Mutating a nanobody against a DUF3539 domain-containing protein

The surface this nanobody covers is a patch of strands and adjoining loops, where polar groups lie beside aromatic and aliphatic side chains. It belongs to a DUF3539 domain-containing protein from Oscillatoriaceae.

Target: MSPPGANVHETTENYLNHPTFGLLYGVCPLQDNQELFTTIYAMRLFFVITYNGVDIHVEPVGRADSRLLIENYLRRLREQGNLQEYKKILCRYQQIFQVKTVAL

Starting nanobody: EVQLVESGGGLVQPGGSLRLSCTASGMISSNNVMGWYRQAPGNQRELAATINSRNYTLYADSVKGRFTISRDKNTVYLQMNSLKPEDTAVYYCHLIDPEGPGDPSDYWGQGTQVTVSS

Co-folded model of the target and the binder:
């Protein structure tokens, strides 16, 4: 099974192997040093990962908050006219949340 | 076809150090995740340390501050300092290829014994 957003045309996707939650897949950046991750195999869980050099901090976040974080990022991409990244992240969003809505 | 070749295990006194290495060969995607699991007799195999393709690292609480994982392309290293008898285990190199035929694929080394005893 391919991770969400596997049809992207640019950078290699980001993965982390968590000691407790297994393989995590990077969904989208949030701030300069933060990225949203989700599980691949188990119950769909979400984490905000904060980078400090090569060290990382992993903080769980709820499904509803995660959905809002991705939606806010999508809105910013549309406002900036970054259509390639918008389409990539929208595909991930739709796969993760099983929605068909395209007009964010 | 993917092969993991480990080295560096052995017998060491408490407080000592060892350095494990593992080289992966074969067709492996660049976004792979490598690491070290360990298994003591009678216990489940546990993740000790892992490093991804961007050099971000995660450690089990039991080894944090004492073990350091690093990598150079498809070679991963585990520097183990301040070793304790509780660190005695078979250490397995592990690689996840997210784009491998298993989607993703897991690969394991044969394991190398680390024994910490006086």
């Amino acid at each position: 099974m391919s991770p969400p957003g596997a049809n992207v045309h640019e950078t290699t996707e980001n993965y982390l192997n968590h000691p407790t939650f297994g393989l995590l897949y990077g969904v989208c950046p949030l701030q300069d040093n933060q990225e949203l991750f989700t599980t691949i195999y188990a119950m769909r869980l979400f984490f905000v990962i904060t980078y400090n050099g090569v060290d990382i901090h992993v903080e769980p976040v709820g499904r509803a908050d995660s959905r809002l974080l991705i939606e806010n990022y999508l809105r910013r991409l549309r406002e900036q006219g970054n259509l390639q990244e918008y389409k990539k992240i929208l595909c991930r969003y739709q796969q993760i949340f099983q929605v068909k809505t395209v007009a964010l | 076809e993917v092969q993991l070749v480990e080295s560096g295990g052995g017998l060491v006194q408490p407080g000592g150090s060892l350095r494990l290495s593992c080289t992966a060969s074969g067709m492996i995607s660049s976004n792979n995740v490598m690491g070290w699991y360990r298994q003591a007799p009678g216990n489940q195999r546990e993740l000790a340390a892992t490093i991804n393709s961007r050099n971000y690292t995660l450690y089990a609480d039991s080894v944090k501050g004492r073990f350091t994982i690093s990598r150079d392309k498809n070679t991963v290293y585990l520097q183990m300092n301040s070793l304790k008898p509780e660190d005695t285990a078979v250490y397995y190199c592990h690689l996840i290829d997210p784009e491998g035929p298993g989607d993703p694929s897991d690969y394991w080394g044969q394991g190398t014994q680390v024994t910490v005893s006086s």

Numbering runs sequentially along each chain, not by an antibody scheme, and residues are the binder's unless marked as the target's. All three binding loops (CDR1, CDR2 and CDR3) touch the target, as do framework residues Y37 and L47. Every structure and binding effect here is computed, not measured.

1. Q: D103 in CDR3 has no steady target contact. Does D103N weaken binding? A: No, predicted binding looks unaffected, and D103 stays. Asparagine finds no steady partner either, so the charge here probably matters little.

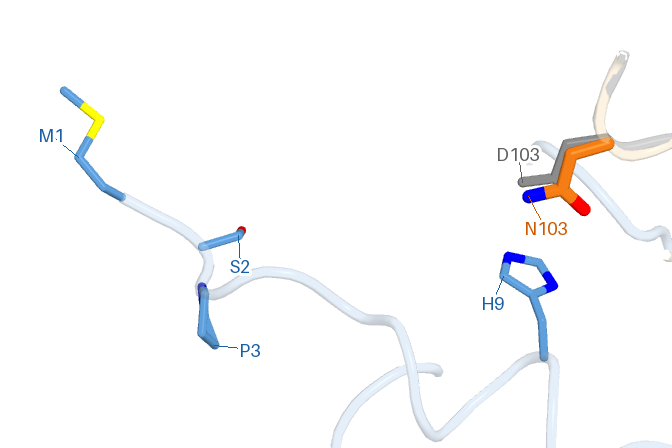
D103N with target M1, S2, P3 and H9, showing the old side chain in gray, the new in orange and target residues in blue. Only one of the repeated predictions is pictured each time, with dashes for its possible hydrogen bonds; the text goes by what most predictions agree on, which may be fewer bonds.

2. Q: In CDR2, T50 touches target N17, Y56 lies against target Y51 and I56, and L58 meets target H18, P19 and I56. How would you describe the impact of T50S+Y56H+L58Y on binding? A: Negative, by prediction. S50 only grazes target N17, H56 loses target I56, and Y58 loses target H18. Thinner packing is a likely cause, though no single mutation can be blamed.

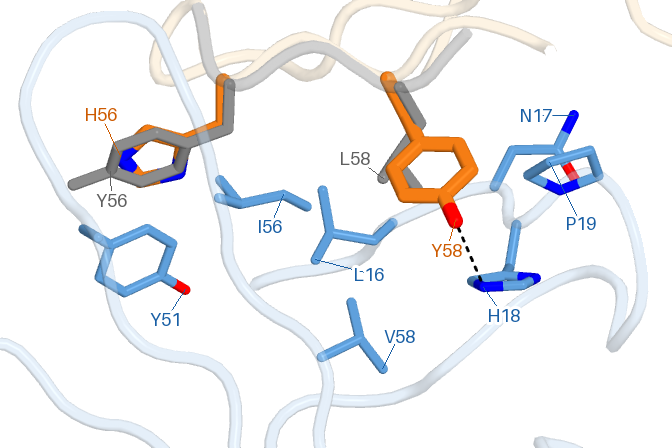
Y56H+L58Y with target H18, P19, Y51 and I56.

3. Q: N52 in CDR2 hydrogen-bonds to target N14 and the target Y15 backbone, and touches target L16. Imagine the best design so far with only N52W added. How would its affinity compare? A: Far lower predicted affinity. No reliable pose emerges, probably because a bulky indole cannot reproduce the small amide's bonds to the target strand.

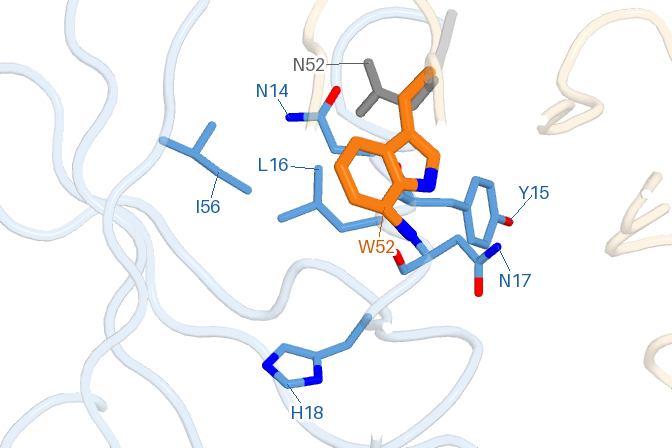
N52W with target N14, Y15 and L16.

4. Q: While N52 bonds to that strand, CDR3 rests I96 on target N17 and L23, and P98 on target Y15. Does N52D+I96V+P98E weaken binding? A: Yes, predicted binding falls sharply. The pose is too uncertain to read contacts from. Two new acids may be costly to bury, and valine offers less packing surface, but these effects are not separated.

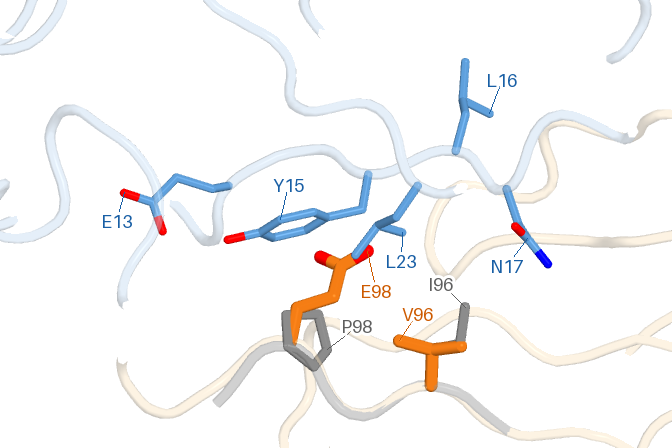
I96V+P98E, laid onto the earlier pose, with target Y15, N17 and L23.

5. Q: E99 in CDR3 sits near target E13, another acid. What impact would you expect from E99H? A: Positive, according to the prediction, and this becomes the best design so far. H99 hydrogen-bonds to target E13 and leans on target H9. The gain plausibly comes from replacing charge repulsion with a hydrogen bond donor.

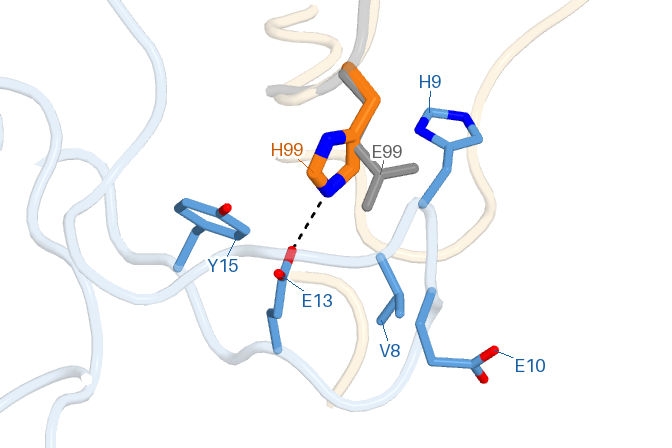
E99H with target H9 and E13.

6. Q: L58 in CDR2 nestles against target H18, P19 and I56. Imagine changing only this residue, with L58K. How would affinity compare? A: It is predicted to be much lower, with no dependable pose. Lysine probably brings a charge into a largely nonpolar spot that cannot compensate for stripping away its water.

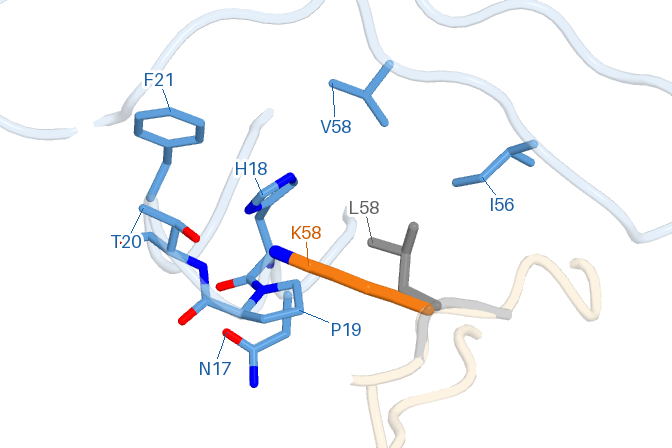
L58K, laid onto the earlier pose, with target H18, P19 and I56.

7. Q: N31 in CDR1 now bonds to the target E10 backbone and touches target T11 and Y15. In CDR2, T50 meets target N17, while R54 bonds to the target T12 backbone and lies against target N14. Does N31R+T50L+R54Y weaken binding? A: Yes, severely, in the prediction. No convincing pose is found. Lost hydrogen bonds or crowding could be responsible, and any of the three may contribute.

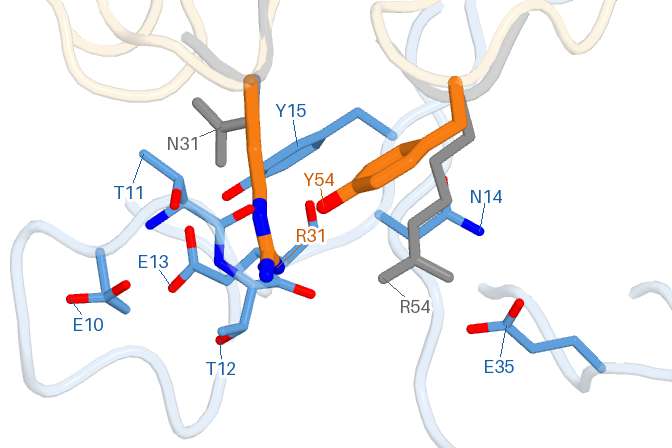
N31R+R54Y, laid onto the earlier pose, with target E10, T12, N14 and Y15.

8. Q: In CDR3, P98 rests on target Y15, and H99 engages target H9 and E13. How would you describe the impact of P98D+H99E? A: Strongly negative, by prediction. The nanobody adopts a different pose, with D98 bonding to the target R63 backbone and E99 unpartnered. Since this variant amounts to the starting design plus P98D, aspartate seems a poor replacement for proline against the target's tyrosine ring.

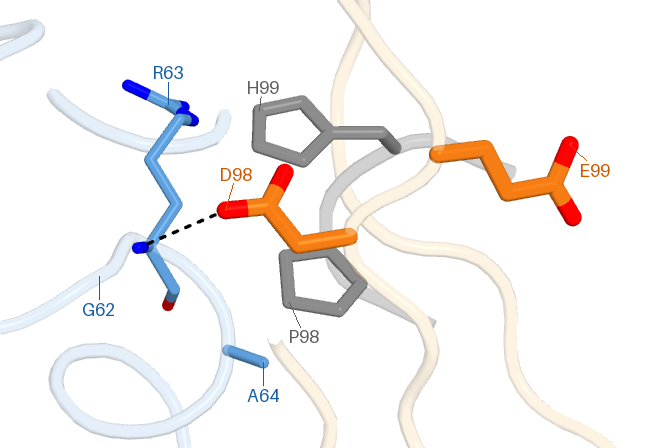
P98D+H99E with target G62, R63 and A64, the old binder laid onto the new pose.

9. Q: In CDR2, Y56 contacts target Y51, V54 and I56, while T57 only brushes the last two. Imagine a version differing by Y56W+T57K. How would its affinity compare? A: Higher predicted affinity, so both mutations carry forward. W56 spreads across target F37, I49, Y51 and I56, K57 stays peripheral, and T50 loses target N17. The larger ring probably covers this hydrophobic patch better, although neither mutation is tested alone.

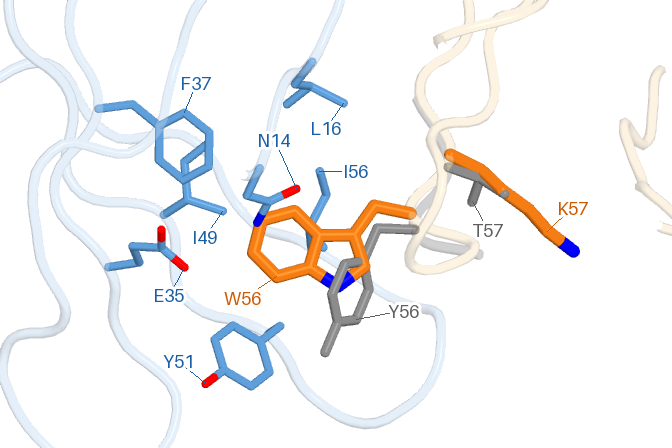
Y56W+T57K with target F37, I49, Y51 and I56.

10. Q: S30 in CDR1 skims target E10 and T11. In CDR3, I96 touches target N17 and L23, and P98 touches target Y15. Does S30K+I96T+P98F weaken binding? A: Yes, it is predicted to. F98 reaches target Y15, L23 and I40, but T96 has no steady contact and K30 merely grazes target T12. T50 regains target N17, while N31 and H99 lose bonds to target E13. The losses may outweigh the added aromatic packing.

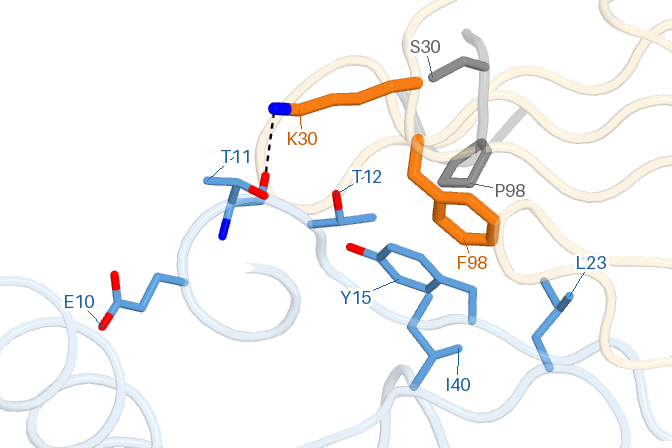
S30K+P98F with target T12, Y15, L23 and I40.

11. Q: R54 in CDR2 bonds to the target T12 backbone, touches target N14 and now forms a salt bridge with target E35. What is the impact of R54W? A: Very negative for predicted binding. The model settles on no trustworthy pose. Tryptophan lacks arginine's charge and flexible reach, which this polar corner seems to need.

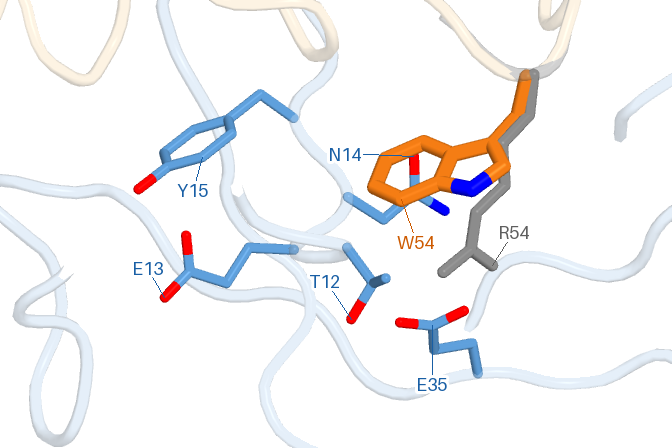
R54W, laid onto the earlier pose, with target T12, N14 and E35.

12. Q: N52 in CDR2 bonds to target N14 and Y15, and H99 in CDR3 bonds to target E13. Picture the best design so far with N52F+H99D. How would affinity compare? A: Far lower, as computed. In a different pose, F52 lies against target D65, L68 and L69, and D99 has no lasting partner. Losing the strand bonds and returning an acid near target E13 may both disfavor the original site.

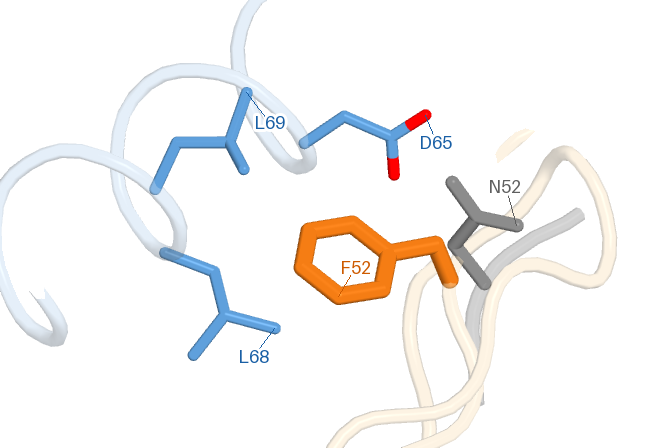
N52F with target D65, L68 and L69, the old binder laid onto the new pose.

13. Q: H94, at the base of CDR3, makes only glancing contact with target N17. Does H94L weaken binding? A: Yes, and the predicted loss is large. L94 grazes the same residue. Elsewhere, N31 loses its bond to the target E13 backbone, and target N17 trades contact with L47 for T50. These small changes do not explain the drop, so perhaps histidine supports the loop's shape.

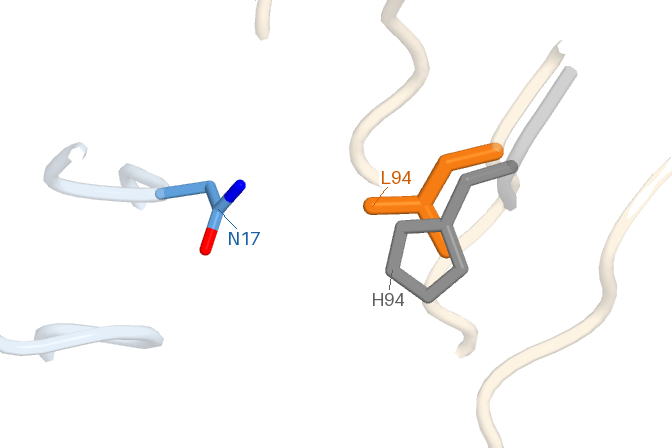
H94L with target N17.

14. Q: In CDR2, R54 engages target T12, N14 and E35, and L58 contacts target L16, H18, P19 and I56. P104 in CDR3 touches target L23. How would you describe the impact of R54L+L58Y+P104Y? A: Heavily negative, by prediction. The pose shifts, none of the new residues holds a steady contact, and N31 and H99 lose bonds to target E13. The missing salt bridge and bulkier rings are plausible causes.

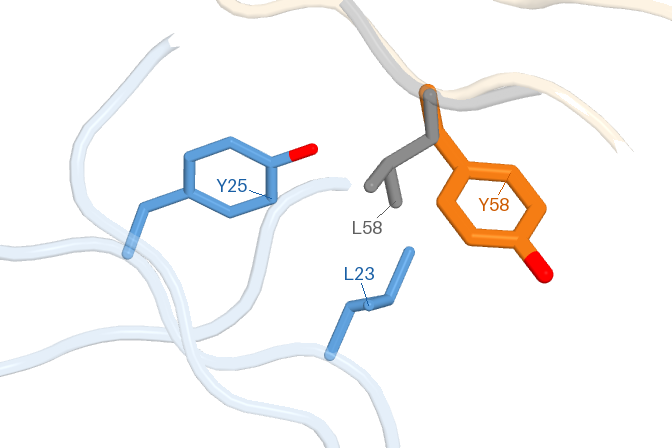
L58Y with target L23 and Y25, the old binder laid onto the new pose.

15. Q: I96 in CDR3 spans target N17 and L23. Imagine a version differing only by I96V. How would its affinity compare? A: Lower predicted affinity. V96 keeps target L23 but loses target N17. L47 also loses target N17 and N52 loses target L16, though P104 gains target I40. Isoleucine's extra carbon appears to keep the center of the interface snug.

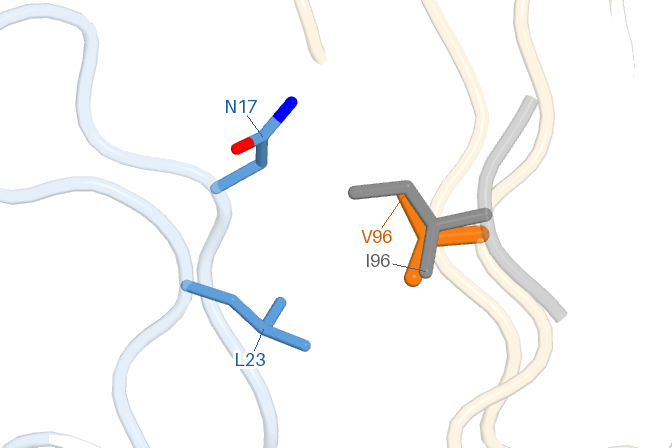
I96V with target N17 and L23.

16. Q: In CDR2, N55 hardly reaches target V54, and L58 contacts target L16, H18, P19 and I56. P104 in CDR3 meets target L23. Does N55Y+L58M+P104V weaken binding? A: No, it strengthens predicted binding, and all three are kept. Y55 and W56 now rest on target V54, M58 retains all but target I56, and V104 keeps target L23. The G100 backbone gains a bond to target Y15, while N31 loses one to target E13 and R54 one to target T12. Broader hydrophobic cover and a CDR3 freed of one proline may help, but the credit cannot be divided.

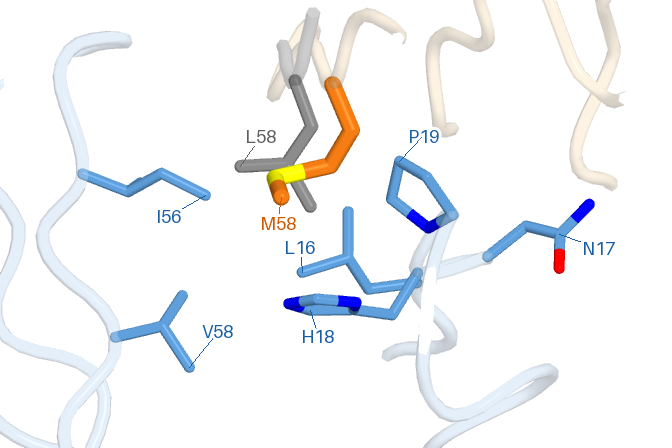
L58M with target L16, H18, P19 and I56.

The best design overall carries N55Y+Y56W+T57K+L58M+E99H+P104V. It is predicted to bind far better than the starting nanobody, and its interface is modelled with confidence.

Final nanobody: EVQLVESGGGLVQPGGSLRLSCTASGMISSNNVMGWYRQAPGNQRELAATINSRYWKMYADSVKGRFTISRDKNTVYLQMNSLKPEDTAVYYCHLIDPHGPGDVSDYWGQGTQVTVSS

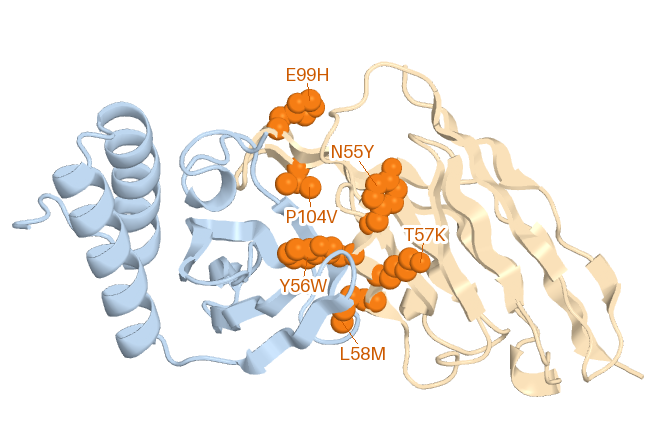
The whole final complex, with the target pale blue, the binder pale orange and the mutated side chains as orange spheres.

What does this target want from a binder? Along the strand from target N14 to H18, the predictions favor a close fit: a small amide at N52 for hydrogen bonds, P98 against target Y15, and the full length of I96 across target N17 and L23. Near the target's acids they favor complementary partners, with R54 pairing with target E35 and histidine preferred to an acid at binder position 99.

On the hydrophobic patch around target F37, I49, Y51, V54 and I56, the favored design places aromatic Y55 and W56, with leucine or methionine at binder position 58 beside target P19. Those aromatics and the methionine arrive in combinations, so their individual value is inferred.

The predictions argue against bulky rings at binder positions 52 and 54, lysine at 58, shorter side chains at 96 and acids at 98 or 99. They also favor keeping H94, despite how little of the target it touches.